Binder variants against ribonuclease VapC

The target is bacterial ribonuclease VapC.

Target sequence: MKLLLDTNVISDARLKRSSALMSWLAGQEIGNLALSVITMLELERGVRRKERTDSSGARPLRLWLEQDVRPMFEGRLLPVDEPTAITAAGLHIPDPLPEMDALIASTAIVRDLVLVTRNVRDFQRTGVRLLNPWESAS

Starting minibinder sequence: SPLSEAFRLLRELRRLVEEGASDAKLQAKFREAKRGYERVMREIGPGKPGAIFLRWFFEGFASDPLFSHL

The predicted pose of the binder on its target:
């Protein structure tokens, strides 16, 4: 287990809009890929929001989350534990960042993972190791 | 393993697309990749993490008009 995928990696992979991302993902071993529970929070929230506004239109998204994402990452869904929380607290000093980003970055730091994200600027000051597969394949 | 082989064939197909290979060469490679995909579904099962991951890539090719009738 070497790589922590941010939420946008999974969302964009479902939509298959980026050939660069899909080419990079095809070269990875699934056992090296992990998610944060924060990513599951964000995905579940998105599905519930869609279900509230368009229940029949949300069905494919619910099935994708339950039948693809959850089984694919079983055993590689990383919690926010105490070391992660303490590390995340330090990331807000001297300057705060969005709370979810701090928790994701600290999960990667504590577990010695590379954070895979499109938004490298959002994480640059955290010192987390970063990879942007949208750029690497171009 | 069947999973590693199936991914290798799909990566090779993607490389051939990027290189501008002929339709015949692309279709021949797709047939190989489809056989590898079907082997994974039989031997490993469609519900396993690696098989779900493989399906994400295979579906992208299988829906393309060049391949959809194969």
């Amino acid at each position: 287990m070497k790589l922590l995928l941010d939420t946008n990696v999974i969302s964009d992979a479902r939509l298959k809009r980026s050939s660069a991302l899909m080419s990079w993902l095809a070269g990875q071993e699934i056992g090296n890929l992990a998610l944060s529970v924060i990513t599951m929070l964000e995905l579940e929230r998105g599905v519930r929001r869609k279900e509230r506004t368009d229940s029949s239109g949300a069905r494919p998204l619910r099935l994708w989350l339950e039948q693809d994402v959850r089984p694919m990452f079983e055993g590689r869904l990383l919690p926010v534990d105490e070391p992660t929380a303490i590390t995340a607290a330090g990331l807000h000093i001297p300057d705060p960042l969005p709370e979810m980003d701090a928790l994701i970055a600290s999960t990667a730091i504590v577990r010695d993972l590379v954070l895979v994200t499109r938004n490298v600027r959002d994480f640059q000051r955290t010192g987390v190791r970063l990879l942007n597969p949208w750029e690497s394949a171009s | 393993s069947p999973l590693s082989e199936a991914f290798r064939l799909l990566r090779e197909l993607r490389r051939l697309v990027e290189e501008g290979a002929s339709d015949a060469k692309l279709q021949a490679k797709f047939r190989e990749a489809k056989r590898g995909y079907e082997r994974v579904m039989r031997e490993i099962g469609p519900g396993k993490p690696g098989a779900i991951f493989l399906r994400w890539f295979f579906e992208g090719f299988a829906s393309d008009p060049l391949f959809s009738h194969l």

All structures and binding effects described here are computational predictions, and none has been measured.

Variant 1. The starting design is the first template, meaning the best design so far. Trp56Phe changes a tryptophan in binder helix 3 that lies against target Ala13, Trp64, Asp68 and Met72 and hydrogen-bonds to Asp68. In silico, affinity falls far below the template's, and no reliable bound structure emerges. Phenylalanine is smaller and lacks the indole NH, so it probably gives up both packing and the hydrogen bond.

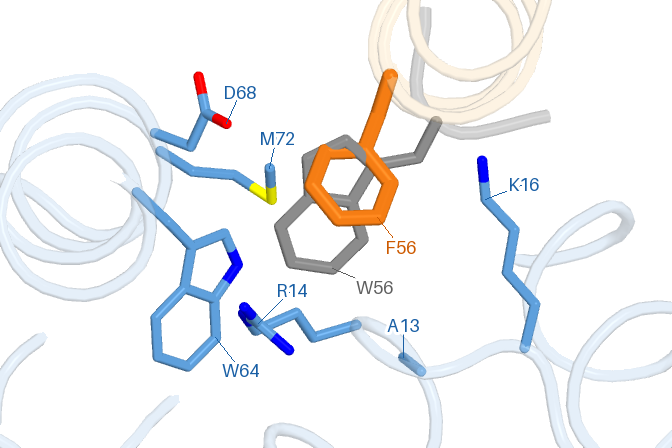
Trp56Phe, with the old side chain in gray, the new one in orange, and target residues including Ala13, Trp64, Asp68 and Met72 in blue. Here and below, any dashes link polar atoms that lie close in one sampled model; some don't hold up in repeat predictions, and the text doesn't count them.

Variant 2. Arg11Leu replaces an arginine in binder helix 1 that touches target Ala26 and hydrogen-bonds to its backbone. The substitution is predicted to hurt binding, and the binder's placement becomes uncertain. A leucine side chain cannot donate a hydrogen bond, which may account for part of the loss.

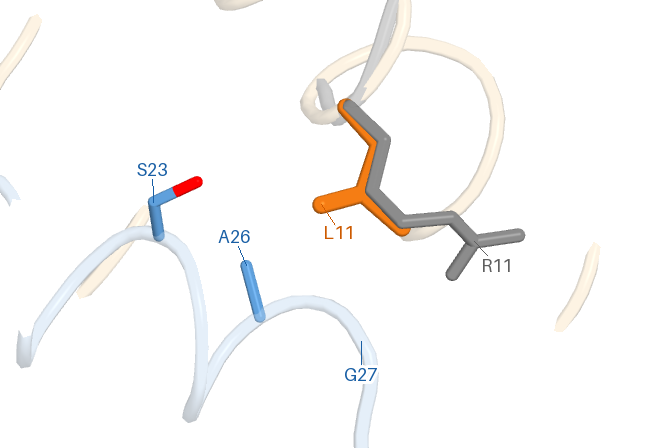
Arg11Leu, overlaid on the template's pose, beside target Ser23, Ala26 and Gly27.

Variant 3. Gly50Ile adds a side chain in binder helix 3, where glycine only grazes target Ile30. The predicted result is a large setback, with no dependable model of the complex. There may be too little room for a branched side chain, or the backbone may need glycine's flexibility here.

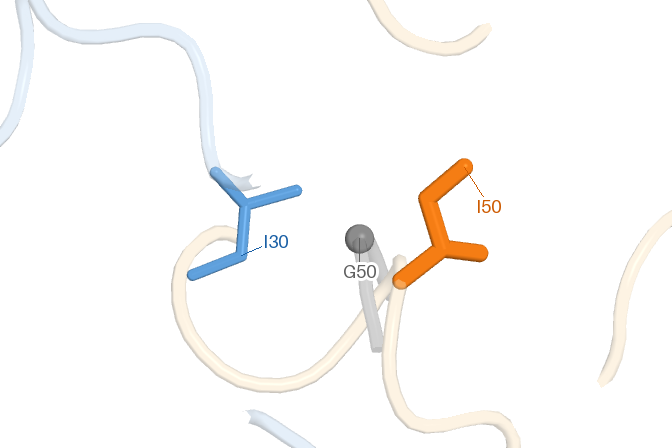
Gly50Ile, overlaid on the template's pose, beside target Ile30.

Variant 4. Ile52Met alters a residue in binder helix 3 that rests against target Asp68, Pro71 and Met72. Computed affinity declines sharply relative to the template, and the binder has no well-defined position. Both side chains are hydrophobic, which suggests that isoleucine's compact, branched shape suits this surface better than a long, flexible chain.

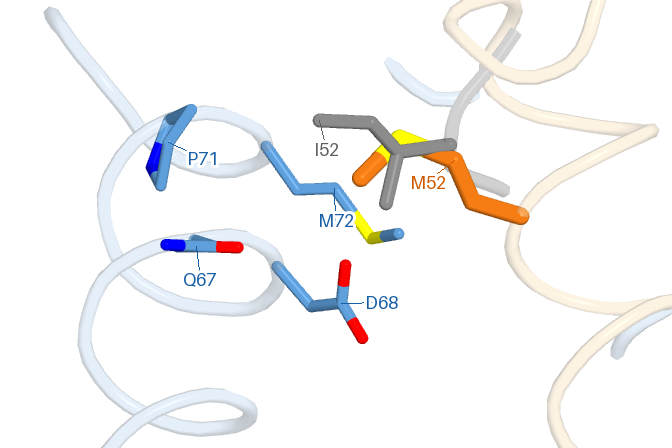
Ile52Met with target Gln67, Asp68, Pro71 and Met72.

Variant 5. Glu18Asn and Phe53Thr come together. Glu18, in binder helix 1, brushes target Ser23, while Phe53, in helix 3, sits among target Leu25, Ile30, Leu33 and Met72. The pair hurts modelled binding badly and leaves no trustworthy contacts to inspect. A small polar threonine plausibly covers that hydrophobic patch poorly, although the effects of the two substitutions cannot be separated.

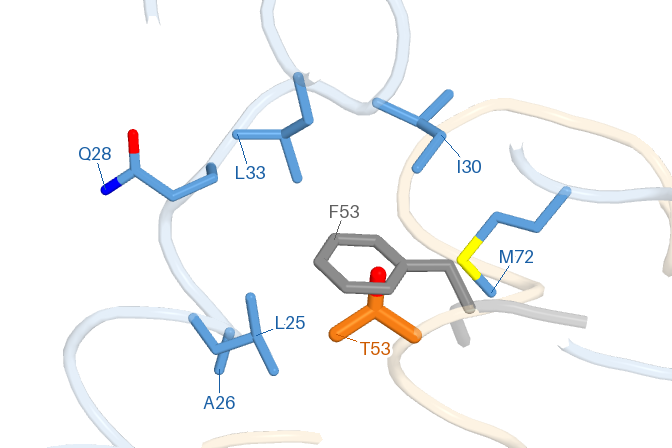
Phe53Thr with target residues including Leu25, Ile30, Leu33 and Met72.

Variant 6. Arg14Ser shortens a side chain in binder helix 1 that leans on target Ser23. The prediction amounts to a neutral change, and the template stays. The binder shifts, Ser14 just reaches target Ser19, and binder Ile52 leaves target Pro71. Binder Arg11 also loses its packing and hydrogen bond with target Ala26. Arg14 thus seems to contribute little, and the Arg11 hydrogen bond alone may not explain variant 2.

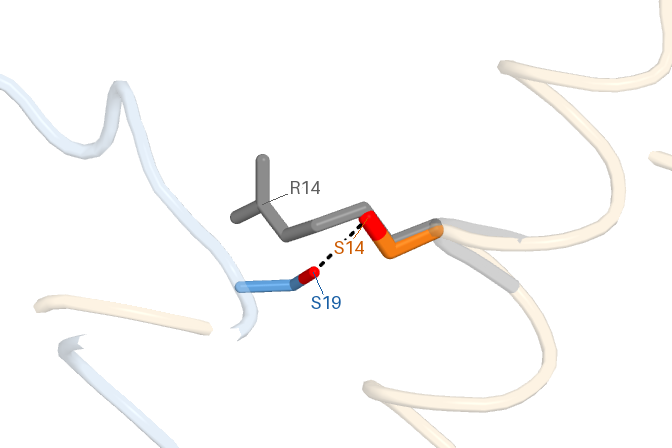
Arg14Ser near target Ser19, with the template overlaid on the variant's pose.

Variant 7. Pro49Trp replaces a proline early in binder helix 3 that contacts target Met72. In silico, this variant binds far more weakly than the template, and its docking is unresolved. The large indole may crowd the target, or proline's constrained backbone may help shape this end of the helix.

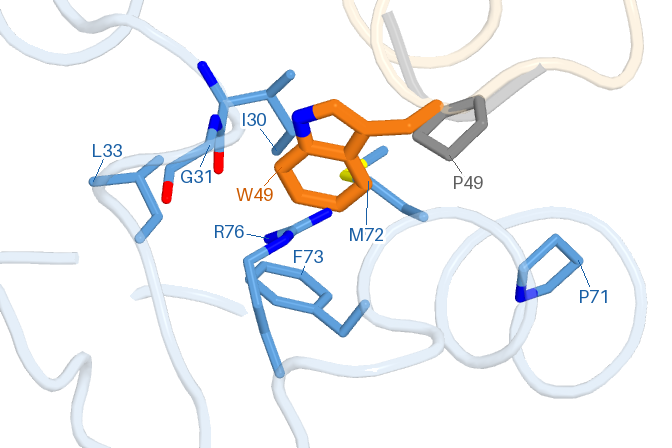
Pro49Trp, overlaid on the template's pose, with target residues including Ile30, Pro71, Met72 and Arg76.

Variant 8. Phe53Leu and Gly60Tyr both fall in binder helix 3. Phe53 contacts target Leu25, Ile30, Leu33 and Met72, whereas Gly60 has no consistent partner. Together they help predicted binding, and both enter the template. Tyr60 lies against target Lys16, Ser19 and Met22, and binder Glu59 gains packing and a salt bridge with that lysine. Leu53 only skims target Leu25, Gln28, Ile30 and Met72, and packing is lost between binder Arg11 and target Ala26, and between binder Phe57 and target Leu25. The surface newly covered by tyrosine may outweigh these losses, but neither substitution is tested alone.

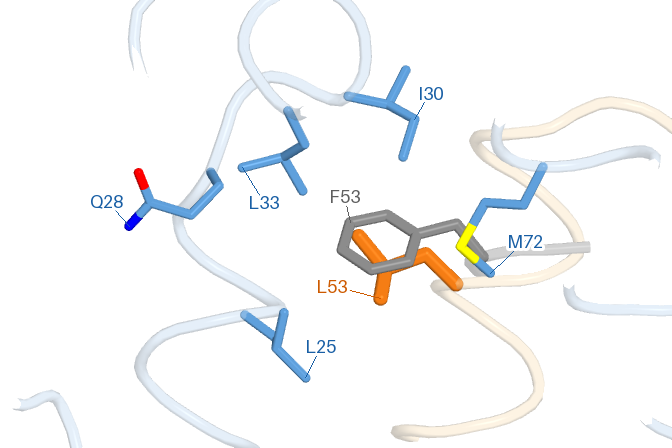
Phe53Leu with target Leu25, Gln28, Ile30, Leu33 and Met72.

Variant 9. Arg55His changes the arginine in binder helix 3 that forms a salt bridge with target Asp68. The computed outcome is a major setback, without a credible bound arrangement. Histidine is shorter and mostly uncharged at neutral pH, so it probably cannot maintain the ion pair.

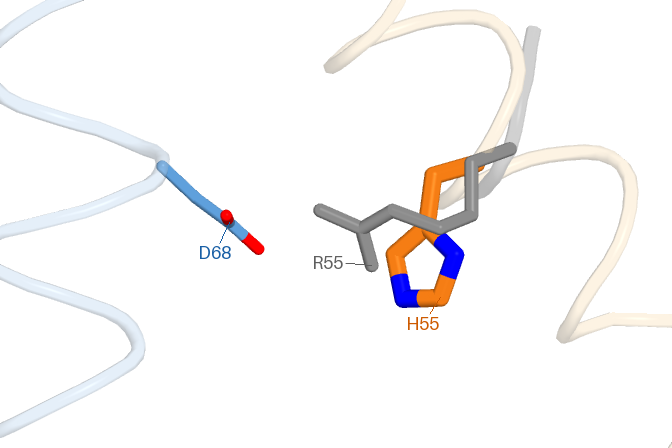
Arg55His beside target Asp68.

Variant 10. Arg55Tyr and Glu59Gln replace the residues in binder helix 3 that form salt bridges with target Asp68 and Lys16, respectively. Predicted affinity drops steeply from the template's, and the binder cannot be placed with confidence. Both new side chains are neutral, so lost charge pairing is a likely cause. Variant 9 suggests that losing Arg55 could be enough, which leaves the cost of Glu59Gln unknown.

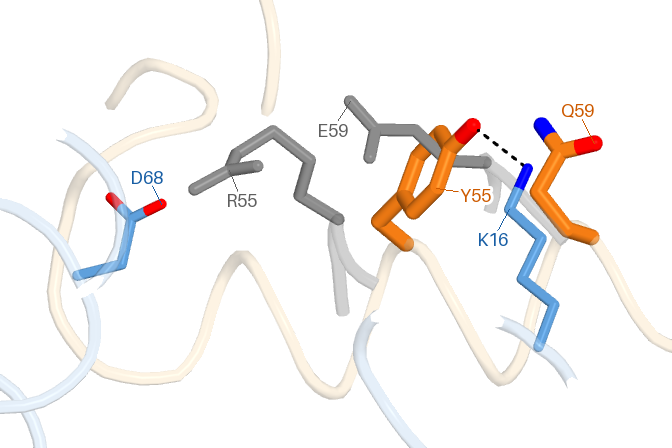
Arg55Tyr and Glu59Gln with target Lys16 and Asp68.

Variant 11. Ile52Tyr puts an aromatic ring in binder helix 3, where isoleucine meets target Asp68, Pro71 and Met72. The substitution is expected to hurt binding severely, and it yields no reliable complex. Taken with the methionine variant, this points to a close-fitting site that accommodates longer or bulkier side chains poorly.

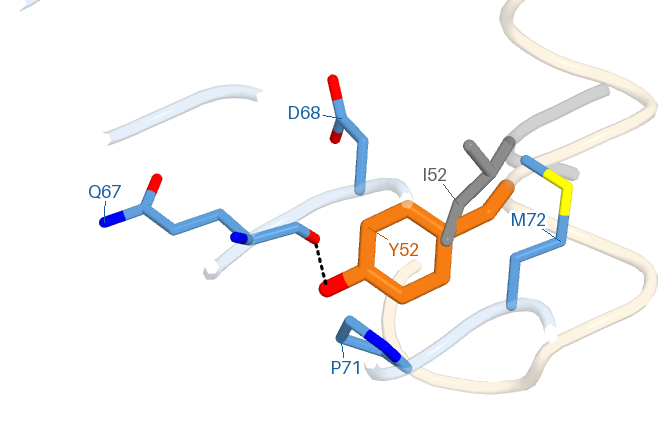
Ile52Tyr with target Gln67, Asp68, Pro71 and Met72.

Variant 12. Pro49Val exchanges the binder proline next to target Met72 for a hydrophobic residue of similar size. In the prediction this is a large setback, and the binding geometry is uncertain. Since valine and tryptophan both fare poorly, bulk alone is an unlikely explanation. Proline's ring shape or its restraint on the backbone probably matters.

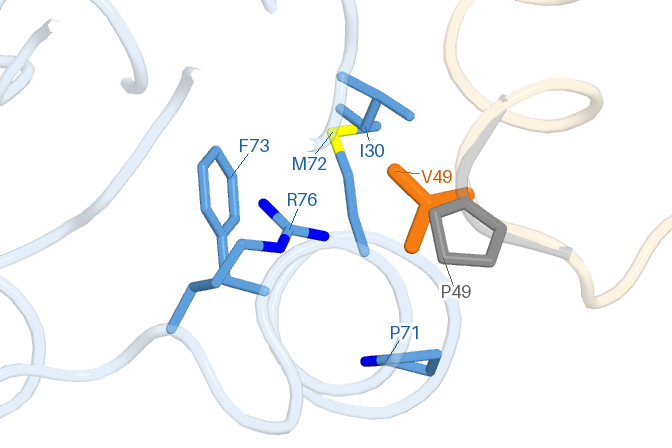
Pro49Val, overlaid on the template's pose, with target Ile30, Pro71, Met72, Phe73 and Arg76.

Variant 13. Tyr60Phe removes the hydroxyl from the binder ring that covers target Lys16, Ser19 and Met22. In silico, affinity is on par with the template, which keeps Tyr60. Phe60 retains the same partners and also reaches target Ser18. The aromatic ring therefore appears to supply what this position contributes, with little help from the hydroxyl.

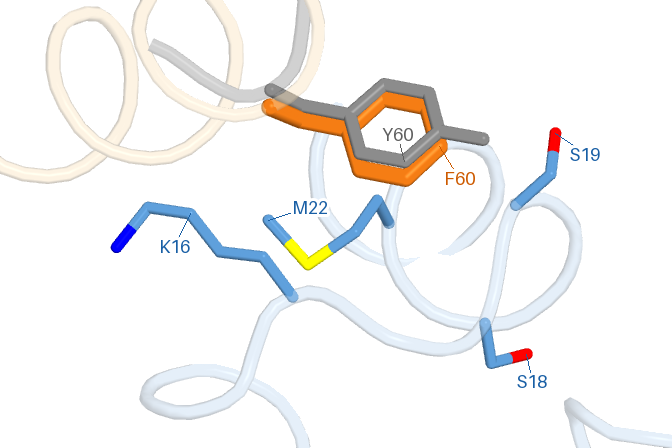
Tyr60Phe with target Lys16, Ser18, Ser19 and Met22.

Variant 14. Leu53Glu introduces a charge in binder helix 3, where leucine lightly touches target Leu25, Gln28, Ile30 and Met72. Modelled binding suffers greatly, and no convincing pose results. A carboxylate facing this largely hydrophobic patch would probably shed water without gaining a charged partner. That reading also fits the threonine in variant 5.

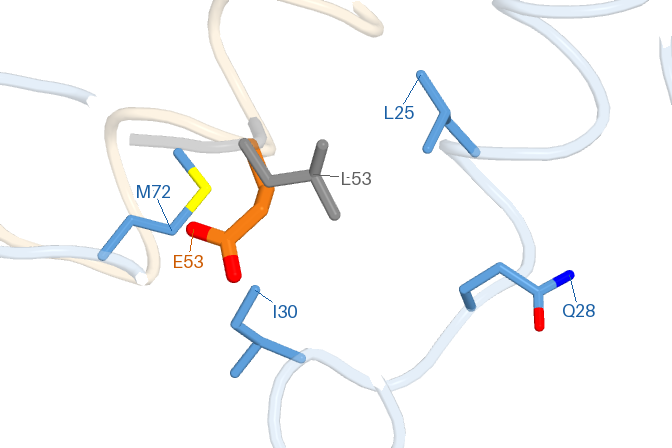
Leu53Glu with target Leu25, Gln28, Ile30 and Met72.

Variant 15. Phe57Val shrinks a side chain in binder helix 3 that contacts target Met22 and Ala26. The predicted result is a large improvement, and Val57 joins the template. Valine settles against target Leu25 and Ala26, while binder Arg11 regains its packing with that alanine. The smaller residue may let binder helices 1 and 3 seat more comfortably on the target helix.

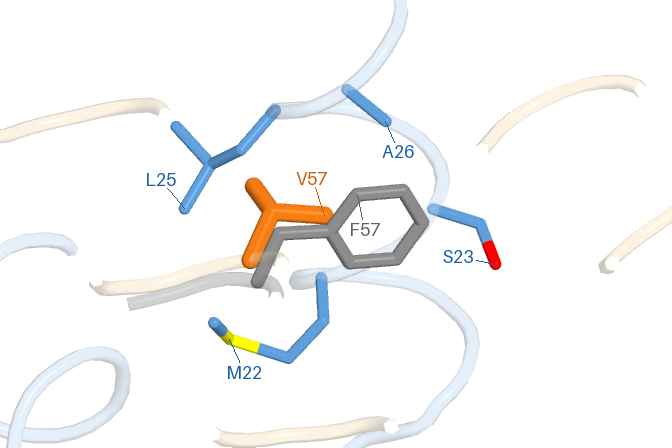
Phe57Val with target Met22, Ser23, Leu25 and Ala26.

Variant 16. Arg14Phe replaces the arginine in binder helix 1 that rests on target Ser23. Computed affinity rises far above the template's, and Phe14 is carried forward. The ring spreads across target Ser19, Met22, Ser23 and Ala26. The small serine and alanine side chains likely leave a shallow surface that a flat ring can cover. Phe14 also reaches the methionine that binder position 57 has given up, though any dependence on Val57 is untested.

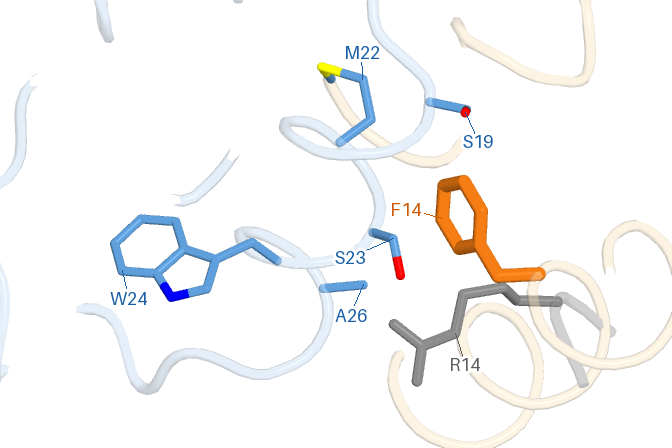
Arg14Phe with target Ser19, Met22, Ser23, Trp24 and Ala26.

Variant 17. Phe14Ser puts a small polar residue in place of the binder ring lying over target Ser19, Met22, Ser23 and Ala26. The substitution hurts predicted binding, so the template keeps Phe14. Ser14 hydrogen-bonds to target Ser23, but this apparently does not repay the lost packing. With serine and arginine roughly equivalent in variant 6, broad nonpolar coverage seems to be what sets phenylalanine apart.

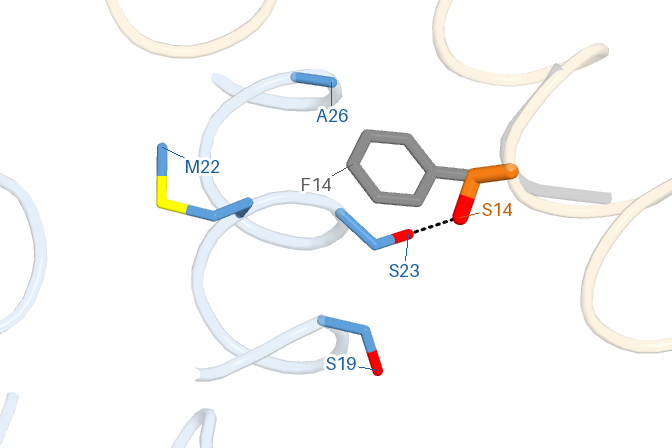
Phe14Ser with target Ser19, Met22, Ser23 and Ala26.

The best design overall is variant 16, which carries Arg14Phe, Phe53Leu, Phe57Val and Gly60Tyr. It is predicted to bind far better than the starting design, and its interface is modelled with confidence.

Final sequence: SPLSEAFRLLRELFRLVEEGASDAKLQAKFREAKRGYERVMREIGPGKPGAILLRWVFEYFASDPLFSHL

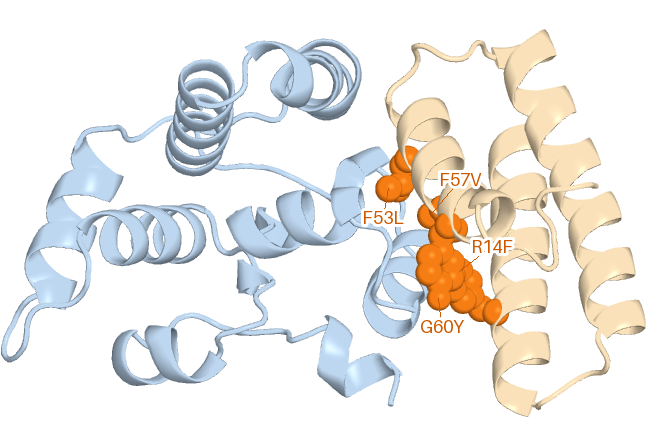
The whole final complex, with the target in pale blue, the binder in pale orange, and the side chains that differ from the start as orange spheres.

Against VapC, the predictions favor an interface carried mainly by binder helix 3. At its center they favor tryptophan at position 56, which in the final model contacts target Ile10, Ala13, Trp64, Asp68, Val69 and Met72. Target Asp68 takes both a hydrogen bond from this tryptophan and a salt bridge from binder Arg55, so position 55 appears to need a long, positively charged side chain. Nearby, the models prefer binder Pro49 against target Ile30 and Met72, glycine at position 50, and binder Ile52 against target Asp68, Pro71 and Met72.

Along the target stretch from Lys16 to Ile30, the predictions favor hydrophobic side chains matched to the available space. On the binder, these are a nonpolar residue such as leucine at 53, a compact valine at 57, phenylalanine at 14, and either tyrosine or phenylalanine at 60. Binder Arg11 is preferred to leucine and joins binder Phe7 against target Ala26. The case for binder Glu59 is less certain, since it is never changed alone and touches target Lys16 without a salt bridge in the final model.

The predictions argue against shrinking binder Trp56, replacing Arg55, disturbing Pro49 or Gly50, or putting longer side chains at 52. They also disfavor a charged residue, and probably a small polar one, at 53, a bulky ring at 57, and trading the ring at 14 for a small hydrogen-bonding side chain.